# Reshaping a minibinder against a GNAT acetyltransferase

The target is a GNAT family N-acetyltransferase from the Terrabacteria group: MELIVRKFNDLTVTELFEIYQLREAVFIVEQQCVYQDVDDYDRSAVHVFLKEDGMILAYLRVLPCNTKFDEVSLGRIIAKKRLCGLGSRIVAEGIKVARDYFGADTIVISAQKRASAFYEKQGFVPISDEYPEDEIPHIKMRLSRTES

Our starting binder has 65 residues: GDVFFYAEGDGKYAKYYRLFKKDYKEAFKEFRKRYPKEPLSEESVRELIKLMRKTTKRILKKILN

Predicted starting complex, target first:
């Protein structure tokens, strides 16, 4: 299993195609809202994905500060299978990228409420009440460095 | 905002992913005939995005029928 970390401008056309194919397939099934997936933030993001046998098994993007949030953030988090460590692995890699590429002391996510327990196990803590995003309950969560 | 999704193994996602993969692969072949060279211009990237969205609309029609 290969970890790939790419700034947007370093993505090959094939990598961009594979990422968008995965993200659109996932959002059609989960949210039934196809065309909100691609936005301008992709151009400033670092794209992080795990690949095996020509297939992307897990993916996320890392956004710099002052884009979607004041803080550096993770988003578009996808793991192909549950209960095999892909989700925890890709989030751990995203945290490293946020720290290494953007110097992040604080990382935020807008997590689906049903996934909040998973993010709590990764060290994120809730910092908002529940709010709707695309009619799905979300909660903002924050990870800070262990020692400030 | 930030979205988290687990794609379930042999569930709903797995079935639709195979369908999406086929149709997107066909669309991508056609795109590469028109844009065979690397690196792609910003215009070519925009055209790829438009093509992906159009392909998604066509796949949704198949799923909803």

The binder meets the site with a strand and two helices. The strand runs alongside target Ile77 and Ala79, while the helices cover target Val13, Leu16, Phe17, Tyr20, Gln21 and Ile28. Every structure and every change in binding we discuss is a prediction, with no measurement behind it.

We compare each variant with the template, the best design so far. Substitutions always refer to the binder.

## 1. Position 5

We begin in the strand with p.Phe5Tyr, which is predicted to be tolerated. The phenylalanine rests against target Val26 and Glu30; the tyrosine, in a shifted pose, meets Ala79 and Arg82. Binder Asp2 and Phe4 lose some contacts too, so this looks like an even trade. We keep the template.

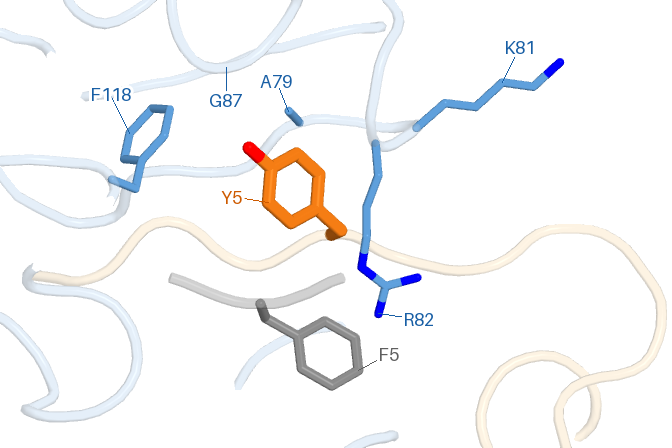
The p.Phe5Tyr site, with the old binder overlaid on the new pose: old side chain gray, new one orange, and target Ala79, Lys81, Arg82, Gly87 and Phe118 blue. Dashes in these pictures mark polar contacts in a single prediction; the discussion ignores those that don't recur across predictions.

## 2. Position 48

With p.Leu48Tyr, in the second helix, predicted affinity falls. The leucine touches target Leu16, whereas the variant cannot be placed reliably. A large ring with a polar tip may fit this greasy spot poorly. Leucine stays.

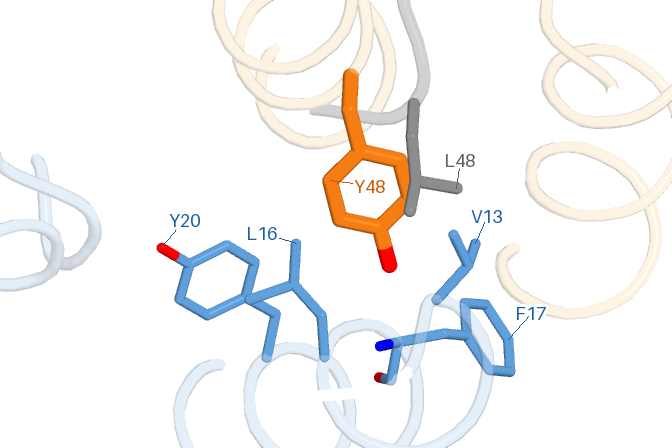
The p.Leu48Tyr site with target Val13, Leu16, Phe17 and Tyr20.

## 3. Positions 21, 52 and 53

Combining p.Lys21Asn, p.Met52Thr and p.Arg53Pro is predicted to be severely damaging. In the template, Lys21 grazes target Gln21, Met52 lies against Phe17, Tyr20 and Gln21, and Arg53 hydrogen-bonds to the Val38 backbone. No dependable pose emerges. Threonine lacks methionine's reach and proline disrupts helices, but we cannot apportion the blame.

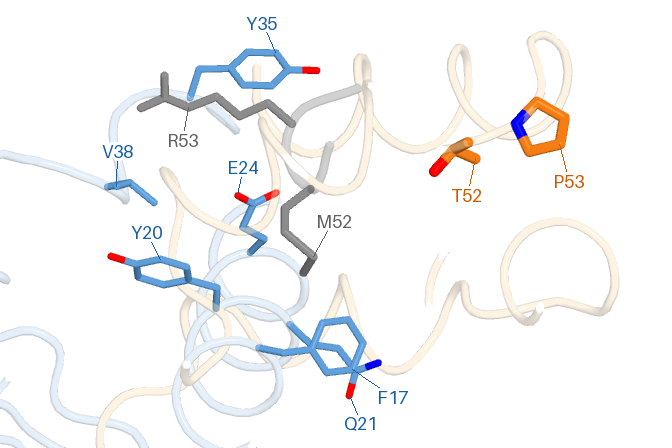
The p.Arg53Pro and p.Met52Thr sites, overlaid on the template's pose, with target Phe17, Tyr20, Gln21, Glu24 and Val38.

## 4. Position 4

Back in the strand, p.Phe4Gln leaves predicted affinity about level. The ring sits among target Ile77, Ala115, Phe118 and Tyr119, while glutamine only brushes its surroundings. Binder Glu8 gains a salt bridge with target Lys80, which may offset the lost packing. The template stands.

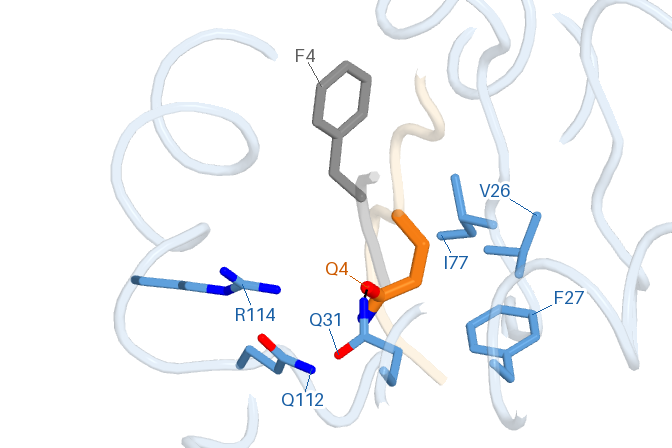
The p.Phe4Gln site, old binder overlaid on the new pose, with target Val26, Phe27, Gln31, Ile77, Gln112 and Arg114.

## 5. Position 8

The loop substitution p.Glu8Asn is neutral in the prediction. Glutamate forms a salt bridge with target Arg82; uncharged asparagine merely skims Lys80, and some strand contacts go too. That bridge seems dispensable, perhaps because water competes well for surface charges. We retain Glu8.

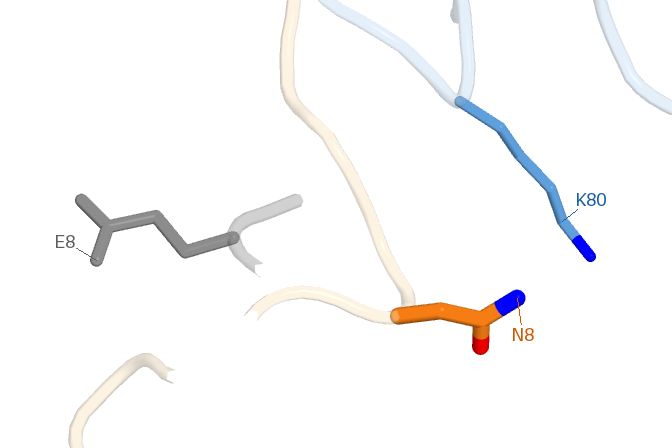
The p.Glu8Asn site, old binder overlaid on the new pose, with target Lys80.

## 6. Positions 20, 48 and 53

A variant carrying p.Phe20Tyr, p.Leu48Ala and p.Arg53Leu is predicted to bind far more weakly. The original residues contact target Ala25 and Ile28, Leu16, and the Val38 backbone, respectively. The new pose is uncertain. Shortening Leu48 could leave a gap, though the added hydroxyl or the lost hydrogen bond might also matter. We keep none of them.

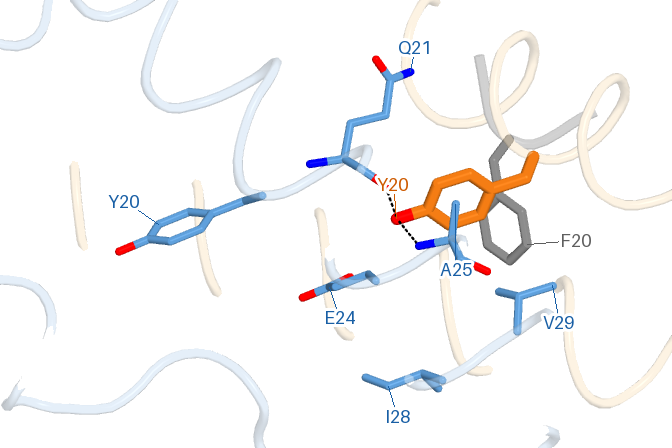
The p.Phe20Tyr site with target Tyr20, Gln21, Glu24, Ala25, Ile28 and Val29.

## 7. Positions 6, 42 and 53

Together, p.Tyr6Leu, p.Glu42Leu and p.Arg53His come out behind in the prediction. Template Tyr6 leans on target Ala79 and Arg82, Glu42 pairs with Arg43, and Arg53 reaches the Val38 backbone. Without a trustworthy pose, we can only note that a ring, a negative charge and a long hydrogen-bond donor disappear at once.

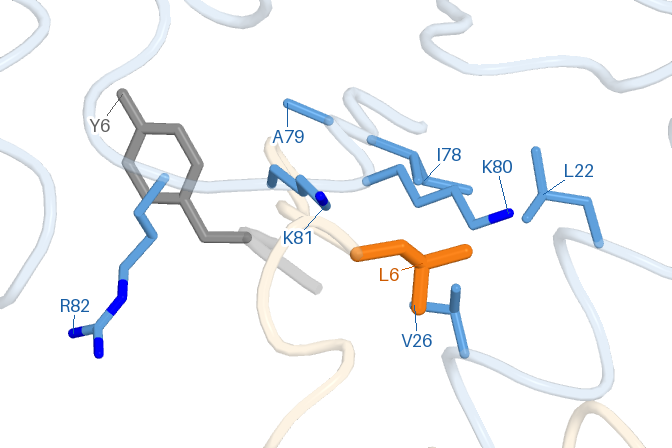
The p.Tyr6Leu site, overlaid on the template's pose, with target Leu22, Val26, Ala79, Lys80 and Arg82.

## 8. Position 46

Reversing a charge in the second helix, p.Arg46Asp makes little predicted difference. Arginine hardly meets target Arg43, whereas aspartate forms a salt bridge with it. Meanwhile, binder Phe5 leaves target Val26 and Glu30. The new pairing brings no net gain, and the template holds.

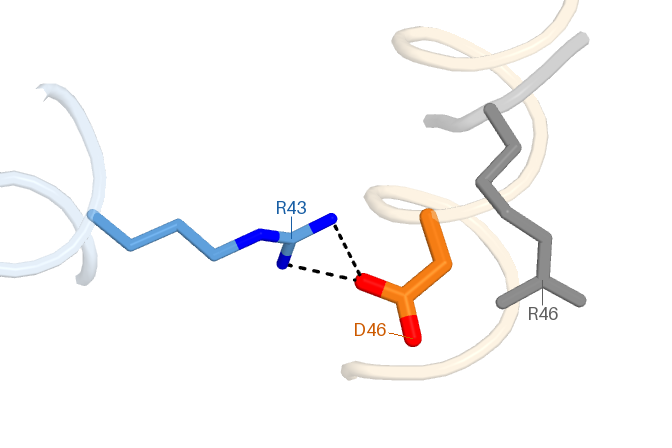
The p.Arg46Asp site with target Arg43.

## 9. Positions 21, 48 and 49

Predicted affinity falls steeply with p.Lys21Leu, p.Leu48Ser and p.Ile49Ala. Template Lys21 is only lightly engaged, but Leu48 covers target Leu16, and Ile49 covers Tyr20 and Val38. The variant finds no convincing placement. Trimming adjacent hydrophobic side chains plausibly hollows out this face, although no substitution is isolated here.

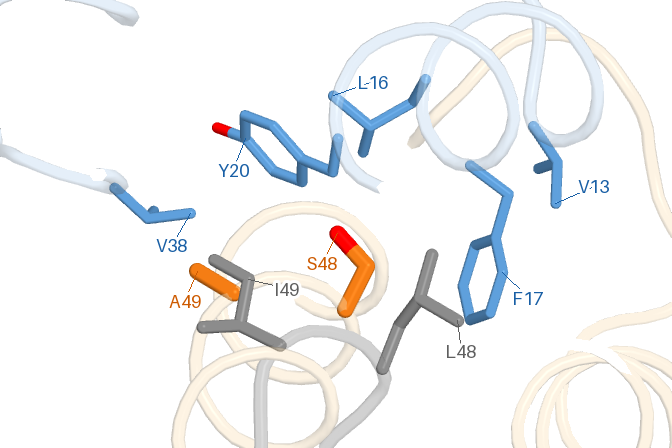
The p.Ile49Ala and p.Leu48Ser sites with target Val13, Leu16, Phe17, Tyr20 and Val38.

## 10. Position 20

In the first helix, p.Phe20Ala is predicted to be tolerated. The ring contacts target Ala25 and Ile28; alanine makes no lasting contact. The strand rearranges, with binder Tyr6 leaving target Arg82 and gaining Leu22 and a hydrogen bond to the Ile56 backbone. This may compensate. We stay with phenylalanine.

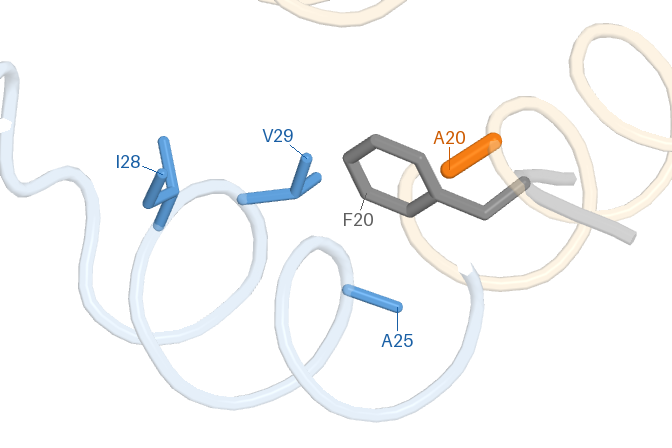
The p.Phe20Ala site with target Ala25, Ile28 and Val29.

## 11. Position 24

One turn along, p.Tyr24Phe leaves predicted binding essentially unchanged. Both rings lie against target Phe17 and Gln21, and phenylalanine also reaches Glu24. The tyrosine hydroxyl apparently contributes little, and the template remains.

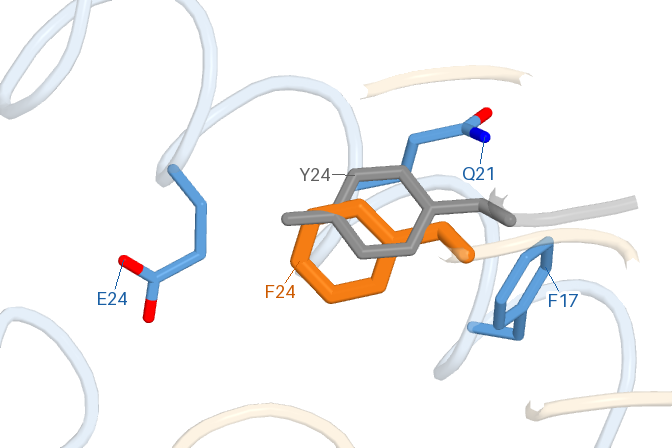
The p.Tyr24Phe site with target Phe17, Gln21 and Glu24.

## 12. Position 32

Next comes p.Arg32Lys, which draws level in the prediction. Arginine only grazes target Val13, and lysine has no consistent partner. Binder Phe28 gains target Thr14 while the strand sheds some contacts. Either positive side chain seems acceptable at this edge, so arginine stays.

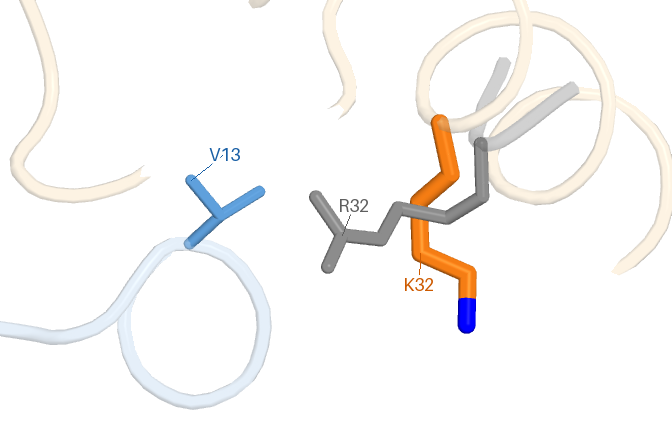
The p.Arg32Lys site with target Val13.

## 13. Position 3

With p.Val3Gln, predicted affinity holds steady. Glutamine preserves valine's contact with target Phe27 and its backbone hydrogen bond with Ile77, and adds Gln112. Binder Asp2 also pairs with target Lys68. Backbone pairing can survive a change of side chain, which may explain the tolerance. The template is unchanged.

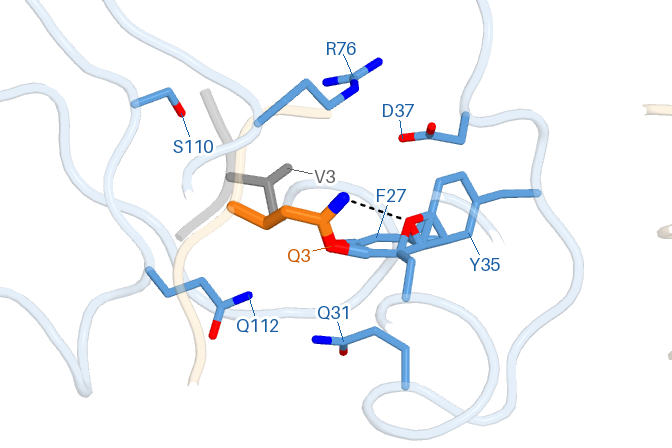
The p.Val3Gln site with target Phe27, Gln31, Tyr35, Arg76 and Gln112.

## 14. Position 24

The p.Tyr24Ser variant is predicted to bind much more tightly. Where tyrosine rests against target Phe17 and Gln21, serine keeps the Phe17 contact and hydrogen-bonds to Gln21. Binder Phe20 now reaches target Gln21 and Glu24, and binder Leu48 reaches Phe17, although binder Phe4 loses Ile77.

Since tyrosine and phenylalanine fare alike here, we can infer that either ring holds the helices slightly off the target. Serine may let them settle while placing a hydroxyl near the glutamine. This becomes our template.

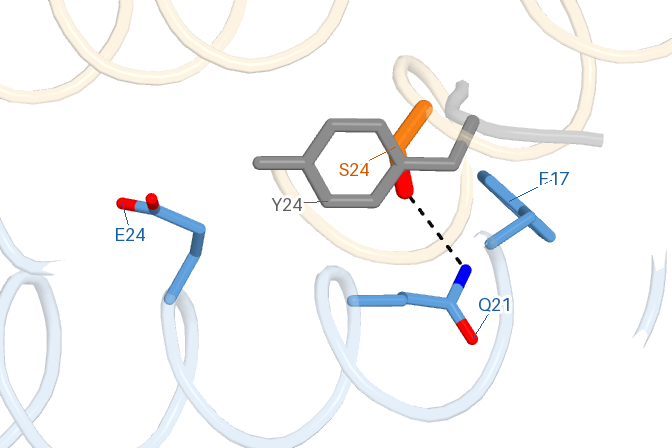
The p.Tyr24Ser site with target Phe17, Gln21 and Glu24.

## 15. Position 48

On this background, p.Leu48Glu comes out far behind in the prediction. Leucine now touches both target Leu16 and Phe17, and with glutamate the pose becomes unreliable. Burying a charge among nonpolar groups is costly. Together with the tyrosine result, this suggests a need for a medium-sized hydrophobic side chain, so leucine remains.

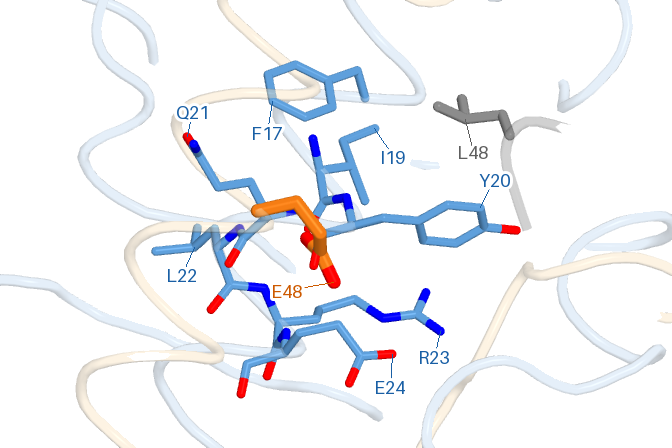
The p.Leu48Glu site, overlaid on the template's pose, with target Phe17, Ile19, Tyr20, Gln21 and Glu24.

## 16. Position 38

Between the helices, p.Glu38Lys is predicted to be tolerated. Glutamate touches target Thr12 and hydrogen-bonds to the Val13 backbone, while lysine only brushes them. Binder Arg53 also loses its bond to target Val38. The contacts do not explain why this costs so little. We keep glutamate.

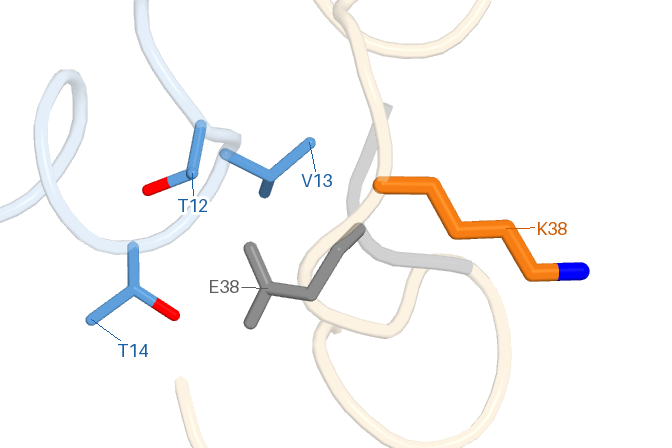
The p.Glu38Lys site with target Thr12, Val13 and Thr14.

## 17. Positions 7, 39 and 45

With p.Ala7Asp, p.Pro39Glu and p.Val45Ile, predicted affinity rises. Alanine scarcely reaches target Lys80, whereas Asp7 contacts Lys81 and forms a salt bridge with Arg82. Glu39 grazes target Val13, where proline has no regular contact. In the second helix, Ile45 keeps valine's contact with target Phe8 and exchanges Leu16 for Arg43.

Binder Gly1, Tyr6 and Glu38 gain hydrogen bonds to the backbone of target Ser110, Lys81 and Thr14, respectively, while binder Arg53 loses its bond to Val38. An acid suits the basic loop, but no substitution can take sole credit. We carry all three forward.

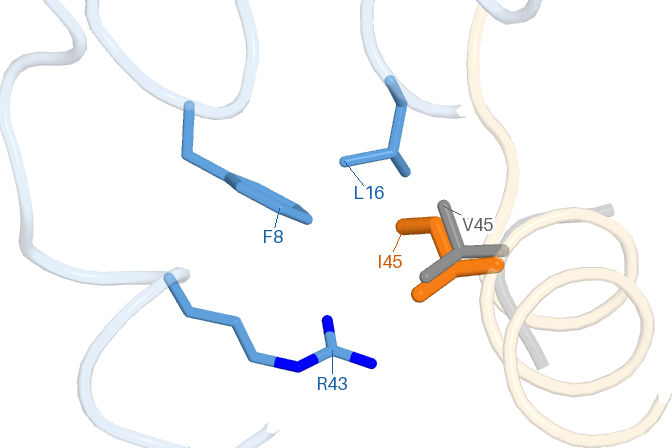
The p.Val45Ile site with target Phe8, Leu16 and Arg43.

## 18. Position 28

In the first helix, p.Phe28Val is predicted to be highly damaging. Phenylalanine spans target Val13 and Phe17; valine touches Val13 and Thr14 but misses Phe17. Binder Ala27 picks up that ring, yet binder Asp7 loses its bridge to target Arg82, and binder Tyr13 leaves Gln32. The large side chain probably helps seat the whole binder, and we retain it.

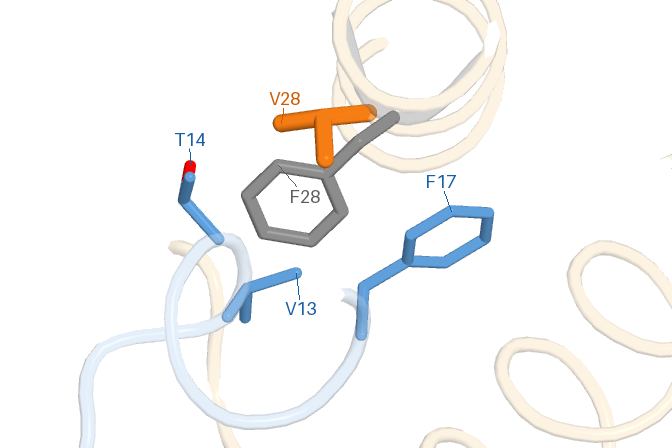
The p.Phe28Val site, old binder overlaid on the new pose, with target Val13, Thr14 and Phe17.

## What this target wants

The best design is variant 17, carrying p.Ala7Asp, p.Tyr24Ser, p.Pro39Glu and p.Val45Ile: GDVFFYDEGDGKYAKYYRLFKKDSKEAFKEFRKRYPKEELSEESIRELIKLMRKTTKRILKKILN

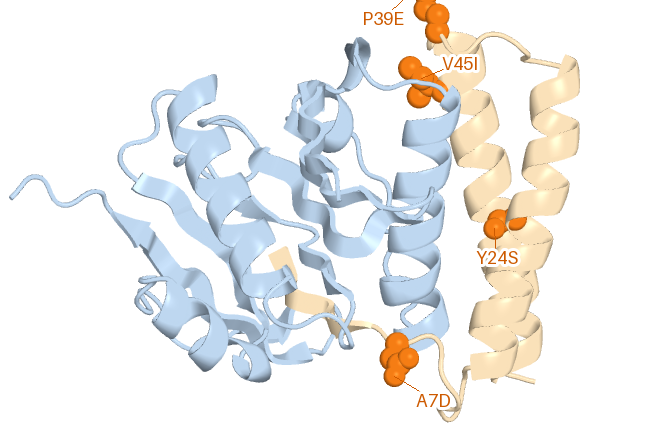
The whole final complex, target pale blue and binder pale orange, with side chains that differ from the start as orange spheres.

It has a confidently modelled interface and is predicted to bind far more tightly than the starting design.

The predictions favor a hydrophobic face over target Val13, Leu16 and Phe17, with a large ring at binder position 28 and leucine at 48. Between them, position 24 does best with a small hydrogen-bonding residue facing target Gln21. Binder Ile45, Ile49 and Met52 extend the nonpolar surface, though their substitutions appear only in combinations.

The strand ends up shifted in register, with binder Val3 beside target Ala115, Phe118 and Tyr119, and backbone bonds to Ser110, Ile77, Ala79 and Lys81. Its tolerance of substitutions at positions 3 to 5 in the starting design suggests that backbone pairing matters more there than any one side chain. Acids at binder positions 7 and 42 complement target Arg82 and Arg43, but a new salt bridge does not guarantee a predicted gain.

The predictions argue against keeping a ring at 24, shrinking Phe28, putting charge or extra bulk at 48, or stripping several contacts from the second helix at once.